Designing a nanobody against a DUF721 domain-containing protein

The target is a DUF721 domain-containing protein, or possibly one domain of it, from a bacterium of the candidate division Zixibacteria. The binding site lies on helices and mixes charged side chains with nonpolar ones. The binder is a nanobody of 113 residues.

Target sequence: MAREPEKIGGLIAGYLDKLGFSSRLGKQEAVLHWSEIVGPRIAQETQAVRIDGDTLVVKVTQAAWRQQLSFLKGELLAKLDSKLEKGCIKDIRFI

Starting nanobody: DVQLQASGGGSVQAGGSLRLSCVASQNPSSFLSVGWYRQVPGSQRERVALILEDFIDYAGSVEGRFTISRDNAKNSIYLQMNNLKPEDSAVYYCRANLDGQYWGQGTQVTVSS

Structure prediction before any mutation:
């Protein structure tokens, strides 16, 4: 398999993309950059904690905010799609 | 108690323009989000334009032709609609999210070929 260094490098990068590593890195950006993505008002009451499949899990500090955020889910997904690769996060679970 | 009053609908020829207005009972910057939705009979409401904090987004079918804005001094949210097409004909609603979701009354937009 290791023929030429340049061919092997390109093949390995393409292989990693096929295994979904790029998608996982895009999903982790949602966790790492949640506060920048959603803005200060939402960030004060929430914390992105992990990725579960294609779902971003977000802890919410107050029960009243959980209901408000459920009404905003479609809008938050639109914002995630604009900041990340489209479709890498398909749902948000508020806990 | 948040109240929203939408207006500015009407009939126009294809290629024309309309501006919809939505007067809110409080400063629109206090809302988490504001948006415009539209609905034709027999279909679900679709989001046309959104302001969420500093993020602005449009449905693909209207991008480049419609502009959402707000004027906090006038407690108003606008939808400027340019280069209108017959498929833009619908009842348009403004929406705001604060401690719940609030909807304005619909305003009819009709675009003739």
């Amino acid at each position: 398999m290791a023929r030429e260094p340049e061919k092997i490098g390109g093949l390995i990068a393409g292989y990693l993309d096929k295994l979904g590593f790029s998608s996982r890195l895009g999903k982790q950006e949602a966790v790492l950059h949640w506060s920048e993505i959603v803005g200060p008002r939402i960030a004060q009451e929430t914390q992105a904690v992990r990725i579960d499949g294609d779902t971003l899990v977000v802890k919410v500090t107050q029960a009243a905010w959980r209901q408000q955020l459920s009404f905003l889910k479609g809008e938050l997904l639109a914002k995630l799609d604009s900041k990340l690769e489209k479709g890498c996060i398909k749902d948000i679970r508020f806990i | 108690d948040v109240q929203l009053q939408a207006s500015g609908g009407g009939s126009v020829q294809a290629g024309g323009s309309l501006r919809l207005s939505c007067v809110a009972s409080q400063n629109p910057s206090s809302f988490l989000s504001v948006g415009w939705y539209r609905q034709v009979p027999g279909s679900q409401r679709e989001r046309v334009a959104l302001i969420l904090e500093d993020f602005i987004d449009y449905a693909g079918s209207v991008e480049g032709r419609f502009t959402i804005s707000r004027d906090n001094a006038k407690n108003s949210i606008y939808l400027q609609m340019n280069n209108l097409k017959p498929e833009d004909s619908a009842v348009y609603y403004c929406r705001a999210n604060l401690d719940g979701q609030y909807w304005g009354q619909g305003t009819q937009v009709t675009v003739s070929s």

All structures and outcomes here are computed, and none has been measured. Residues are numbered sequentially along each chain, with no antibody numbering scheme.

In the starting model, the nanobody's CDR1 loop meets target Arg41, Trp65, Gln68, Leu72 and Glu75. CDR2 reaches Arg41 and the stretch from Glu75 to Ser82, while CDR3 meets Gln68, Phe71, Leu72 and Glu75. Each candidate carries one nanobody mutation and is compared with the current lead, which at first is the starting design.

1. Is L52I predicted to weaken or strengthen the nanobody's association with the target? Result: It weakens it greatly. In CDR2, Leu52 rests against target Glu75 and Leu76, but with isoleucine the nanobody cannot be placed reliably. The two residues are equally large and both nonpolar, so shape is the likely problem: isoleucine branches closer to the backbone.

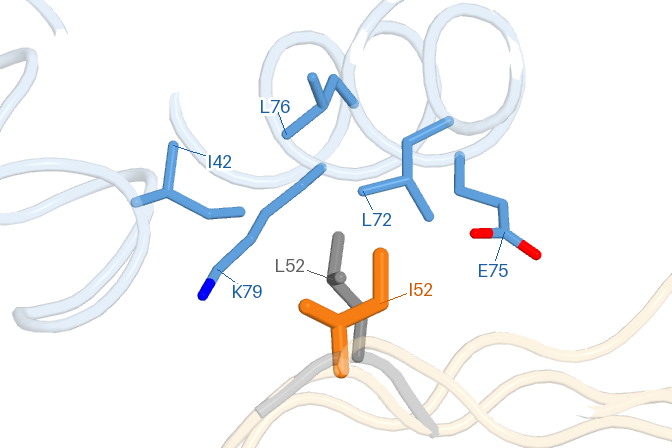
L52I laid onto the earlier design's pose near target Leu72, Glu75 and Leu76, with the old side chain gray, the new one orange and target residues blue. These views use one predicted model apiece and draw its polar contacts as dashes; some don't hold up in repeat predictions, and the text doesn't count them.

2. Does predicted binding survive S29P intact? Result: Yes, essentially intact. Ser29 in CDR1 only grazes target Arg41, and proline makes no lasting contact. This position seems to contribute little, even tolerating a ring that restricts the backbone. With no clear gain, the current lead stays.

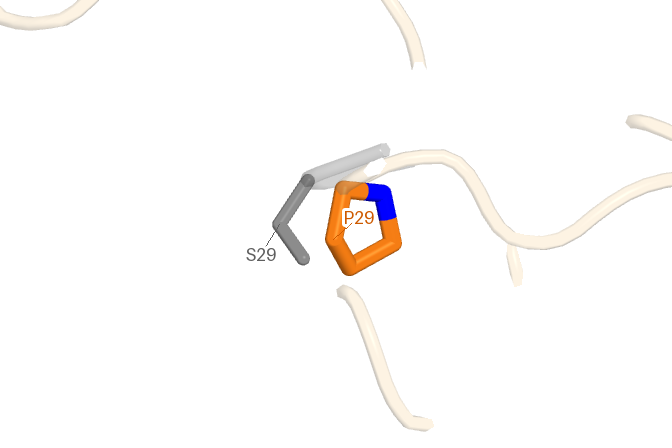
Close-up of S29P, with no target residue near enough to be drawn.

3. Is the target expected to be bound less tightly after R95D? Result: Yes, far less tightly. Arg95 in CDR3 forms a salt bridge with target Glu75 and a hydrogen bond to the backbone of target Phe71. The aspartate candidate has no dependable binding arrangement. A short, negative side chain probably cannot replace either interaction and may repel Glu75.

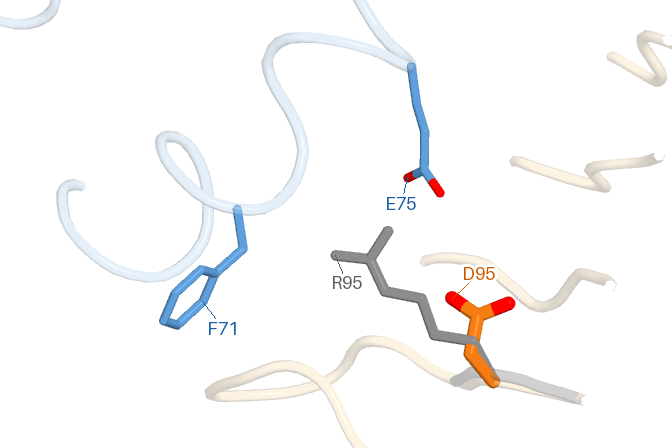
R95D laid onto the earlier design's pose, beside target Phe71 and Glu75.

4. Does F55Y weaken or strengthen the modelled association? Result: It weakens it. Phe55 in CDR2 lies against target Ala78, Lys79 and Ser82, whereas the tyrosine candidate's position is uncertain. Tyrosine adds only a hydroxyl at the ring's tip, which may be poorly accommodated here, though no contact confirms this.

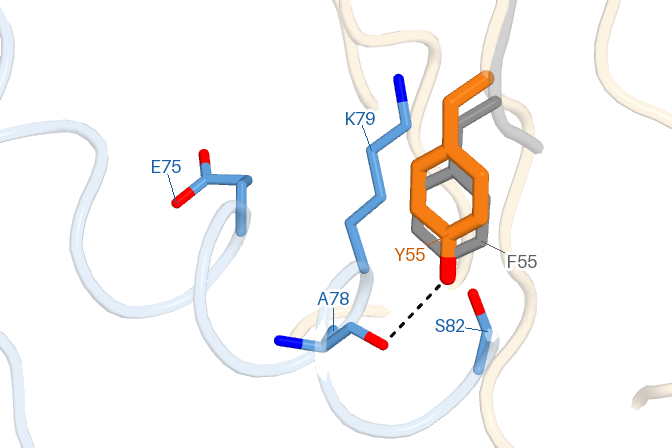
F55Y with target Glu75, Ala78, Lys79 and Ser82.

5. Does computed binding come through L32Q intact? Result: No, it weakens sharply. Leu32 in CDR1 nestles among target Arg41, Trp65, Gln68 and Leu72, and glutamine leaves the complex without a trustworthy model. The tryptophan ring, the leucine and the carbon stems of the other side chains offer a largely nonpolar setting, where a polar amide is probably costly to bury.

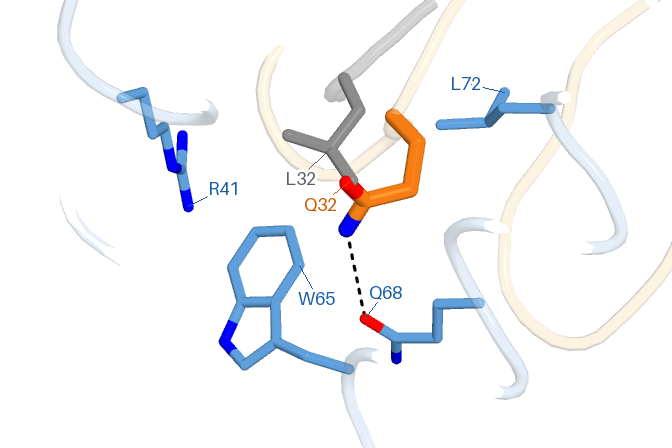
L32Q among target Arg41, Trp65, Gln68 and Leu72.

6. Will the target be held less tightly after L32S, according to the prediction? Result: Yes, much less tightly. Again no reliable arrangement replaces the packing of nanobody Leu32 against target Arg41, Trp65, Gln68 and Leu72. Serine is small and glutamine long, but both are polar, which suggests that this spot needs nonpolar bulk.

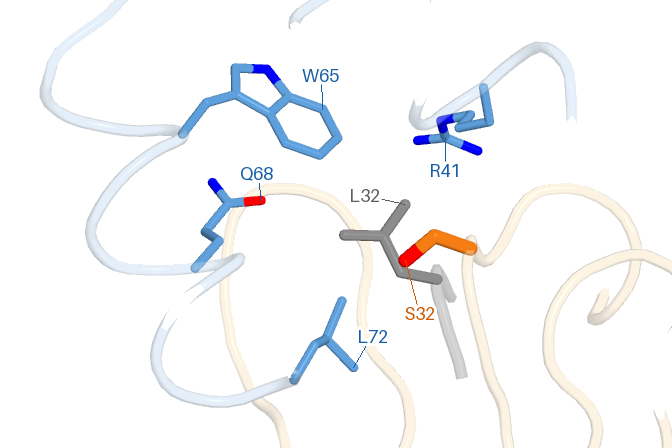
L32S among target Arg41, Trp65, Gln68 and Leu72.

7. Is F55W expected to weaken or strengthen the association? Result: It strengthens it. Tryptophan in CDR2 meets the same target residues as phenylalanine: Ala78, Lys79 and Ser82. Its broader ring system plausibly covers more of the alanine and the lysine's carbon chain, without tyrosine's projecting hydroxyl. This candidate becomes the current lead, and F55W is carried forward.

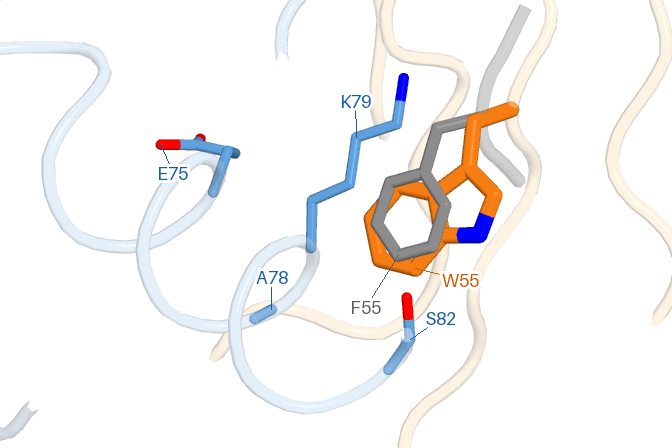
F55W with target Glu75, Ala78, Lys79 and Ser82.

8. Does predicted binding survive S33I intact? Result: No, it falls steeply. In the current lead, Ser33 of CDR1 just brushes target Leu72, although it hydrogen-bonds to target Glu75 in the starting model. With isoleucine, no convincing placement emerges. The bulkier side chain may crowd the interface, and it has no hydroxyl to offer the glutamate.

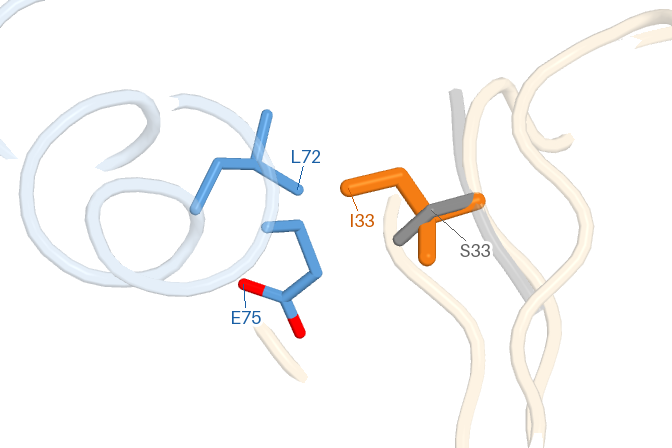
S33I laid onto the earlier design's pose, beside target Leu72 and Glu75.

9. Is the target predicted to be bound less tightly after G100S? Result: No, about equally tightly. Gly100 in CDR3 has no persistent contact with the target, and serine only skims target Phe71. There appears to be room for a side chain, but this one may be too short to help. The current lead is unchanged.

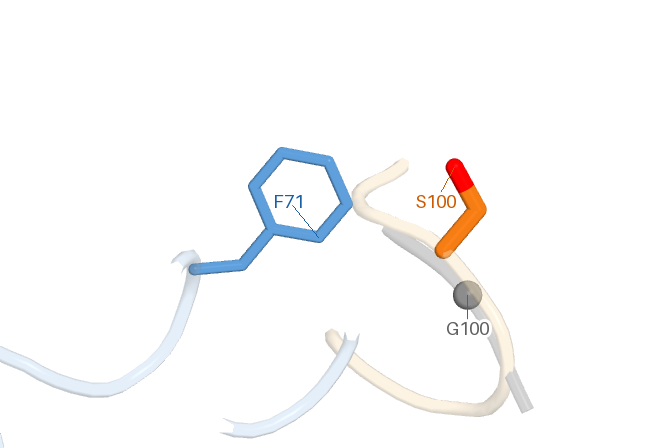
G100S beside target Phe71.

10. Does R95T weaken or strengthen the computed association? Result: It weakens it. Threonine in CDR3 loses arginine's salt bridge to target Glu75 and its hydrogen bond to the Phe71 backbone. Elsewhere, nanobody Glu53 gains packing against target Gly39 and a hydrogen bond to the Arg41 backbone, and nanobody Asn97 bonds to target Gln68, but these do not compensate. Since a neutral replacement also fares worse, arginine's reach and positive charge seem valuable in themselves.

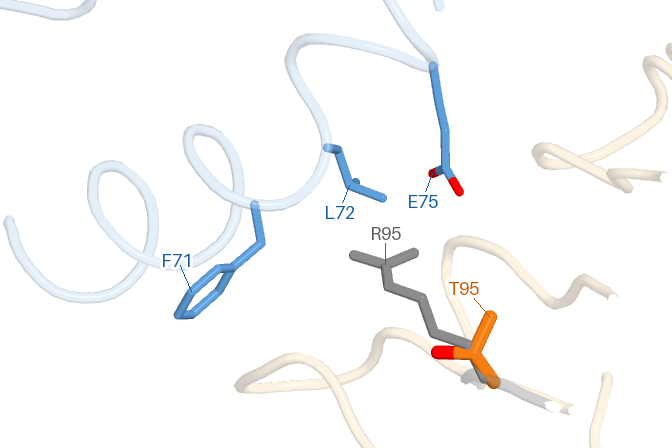
R95T with target Phe71, Leu72 and Glu75.

11. Does modelled binding remain intact with G100N? Result: Yes, and it improves. Where glycine makes no stable contact, asparagine in CDR3 settles against target Phe71. It is longer than serine, and its flat amide can lie against an aromatic ring, which may explain the difference. The current lead now carries F55W+G100N.

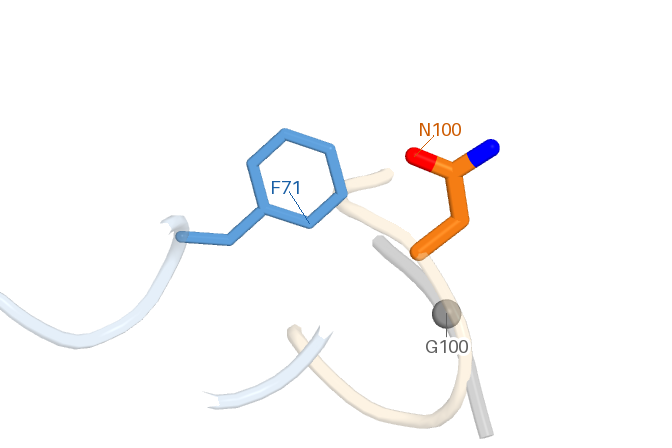
G100N beside target Phe71.

12. Is the target expected to be bound less tightly after L52I is made in this newer background? Result: Yes, far less tightly. Leu52 in CDR2 now leans on target Glu75 and Lys79, and isoleucine once more leaves the binding arrangement unresolved. The same outcome in two backgrounds supports the inference that leucine's shape matters here.

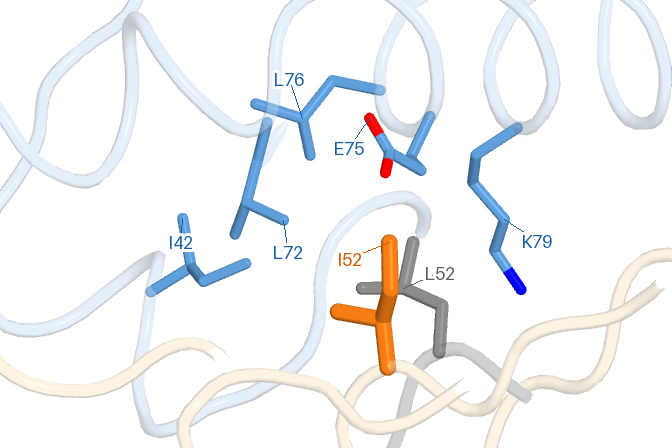
L52I with target Leu72, Glu75, Leu76 and Lys79.

13. Is D99G predicted to weaken or strengthen the association? Result: It strengthens it. Asp99 in CDR3 makes only glancing contact with target Gln68, while glycine hydrogen-bonds to it through the backbone. Nanobody Glu53 also gains a salt bridge with target Arg41. Glycine's flexibility and lack of a side chain probably let the loop turn its backbone toward Gln68. The current lead becomes F55W+D99G+G100N.

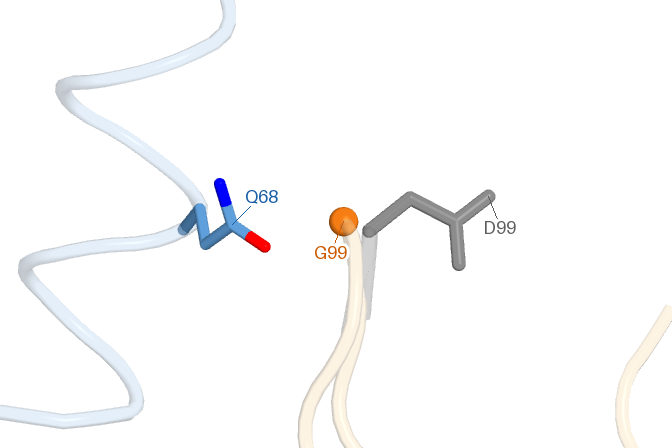
D99G beside target Gln68.

14. Does computed binding survive G99T intact? Result: No, it weakens. The backbone hydrogen bond from CDR3 to target Gln68 disappears, and threonine makes only a faint contact in its place. Threonine is uncharged, so the advantage of glycine over aspartate probably involves backbone freedom or space as well as any effect of charge.

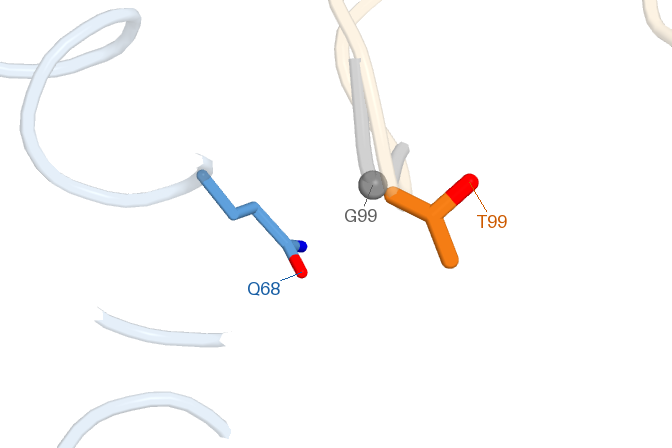
G99T beside target Gln68.

15. Will the target be held less tightly after G99Q, as modelled? Result: Yes, less tightly. Glutamine in CDR3 also gives up the backbone hydrogen bond and scarcely reaches target Gln68. Nanobody Arg95 loses its salt bridge with target Glu75 too. Aspartate, threonine and glutamine all trail glycine, suggesting that this part of the loop sits best without a side chain.

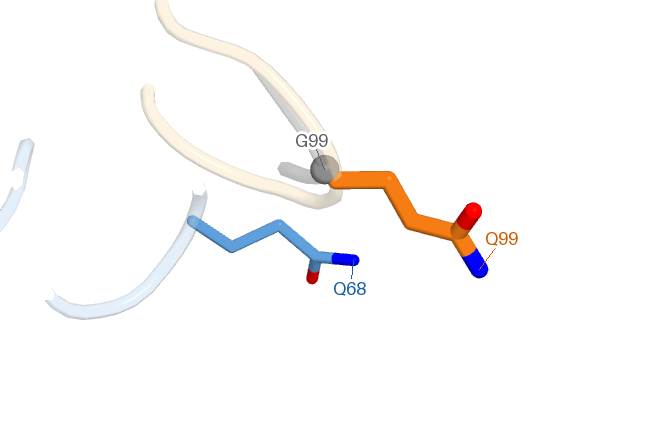
G99Q beside target Gln68.

16. Does N97D weaken or strengthen the predicted association? Result: It weakens it greatly. Asn97 in CDR3 lies against target Leu72 and hydrogen-bonds to target Glu75, and aspartate keeps only the Leu72 contact. Nanobody Ser33 loses its hydrogen bond to Glu75, and nanobody Leu52 comes away from Glu75 and Lys79. New contacts, from nanobody Leu32 to target Ile42, Tyr37 to Glu75 and Glu53 to the Arg41 backbone, do not offset this. A negative charge beside Glu75 probably unsettles the interface.

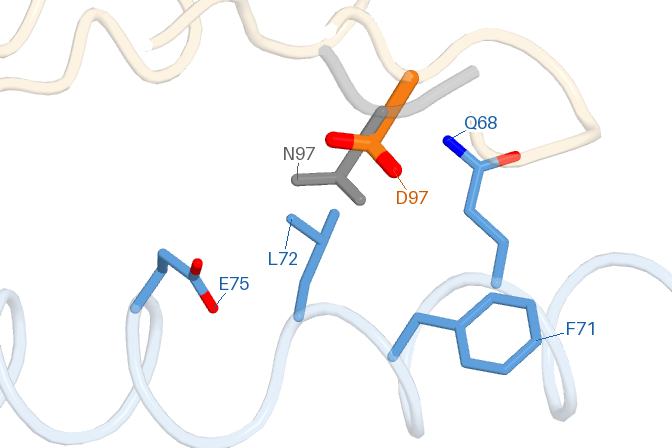
N97D with target Gln68, Phe71, Leu72 and Glu75.

17. Is binding expected to survive N97V intact? Result: Yes, and it improves. Valine in CDR3 gives up asparagine's hydrogen bond to target Glu75 but presses against both Phe71 and Leu72. Nanobody framework residue Arg47 also loses its contact with Glu75. A compact nonpolar group evidently suits these hydrophobic neighbors, and the harm from aspartate now looks more like an effect of charge than of the missing hydrogen bond. N97V joins the current lead.

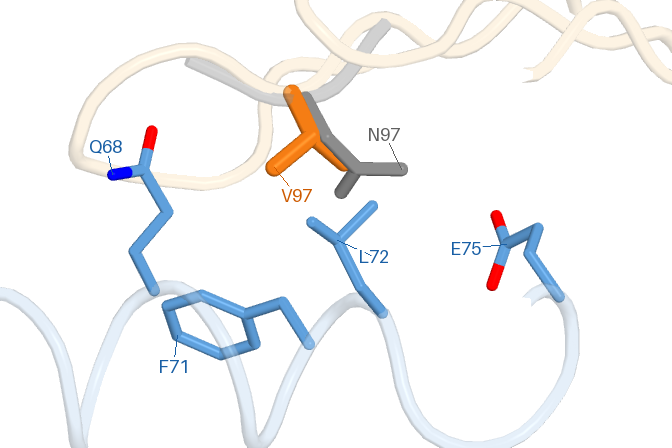
N97V with target Gln68, Phe71, Leu72 and Glu75.

18. Is the target predicted to be bound less tightly after W55R? Result: Yes, much less tightly. Arginine in CDR2 abandons tryptophan's place on target Ala78, Lys79 and Ser82 and hydrogen-bonds to the backbone of target Glu36. Nanobody Glu53 trades its Arg41 salt bridge for packing against target Gly39 and Pro40. Nanobody Ser33 and Leu52 lose their contacts with target Glu75, though nanobody Tyr37 gains a hydrogen bond to it. Losing the aromatic surface and bringing a positive charge near Lys79 may together displace the loop. The current lead stands.

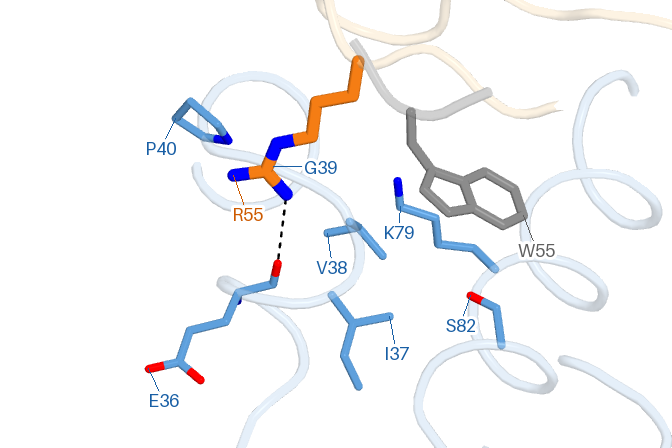
W55R with target Glu36, Gly39, Pro40, Lys79 and Ser82.

The best design overall is F55W+N97V+D99G+G100N. It is predicted to bind far better than the starting nanobody, and its interface is modelled with confidence.

Final nanobody: DVQLQASGGGSVQAGGSLRLSCVASQNPSSFLSVGWYRQVPGSQRERVALILEDWIDYAGSVEGRFTISRDNAKNSIYLQMNNLKPEDSAVYYCRAVLGNQYWGQGTQVTVSS

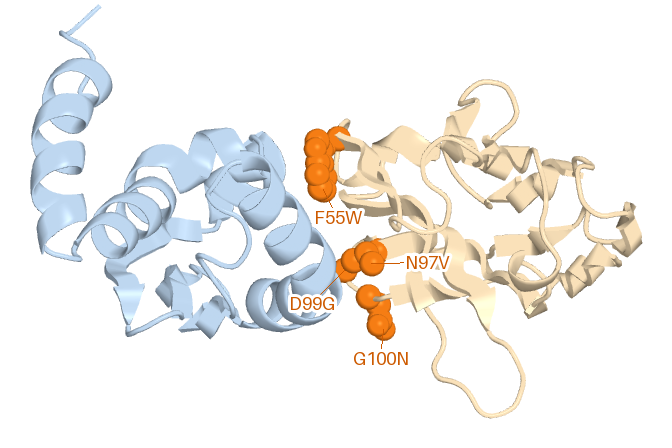
The whole final complex, with the target pale blue, the nanobody pale orange and the side chains that differ from the start as orange spheres.

What does this target want from a binder? The predictions favor nonpolar packing around a charged anchor at target Glu75. That anchor is nanobody Arg95, long and positive, with the small Ser33 adding a hydrogen bond. Around it, they favor leucine at nanobody position 32 against target Trp65 and Leu72, leucine at 52 against Glu75 and Lys79, tryptophan at 55 over Ala78, Lys79 and Ser82, and valine at 97 against Phe71 and Leu72.

They also favor glycine at nanobody position 99, whose backbone bonds to target Gln68. Asparagine at 100 helps when introduced, although its packing on Phe71 is not evident in the final model, where nanobody Gln101 meets that ring. Target Arg41 is held by nanobody Glu53 and the backbone of Ser30 and Phe31, none of which is tested by mutation.

The predictions argue against negative charge at nanobody positions 95 and 97, a short side chain at 95, polar residues at 32, isoleucine at 33 or 52, tyrosine or arginine at 55, and any of the side chains tried at 99.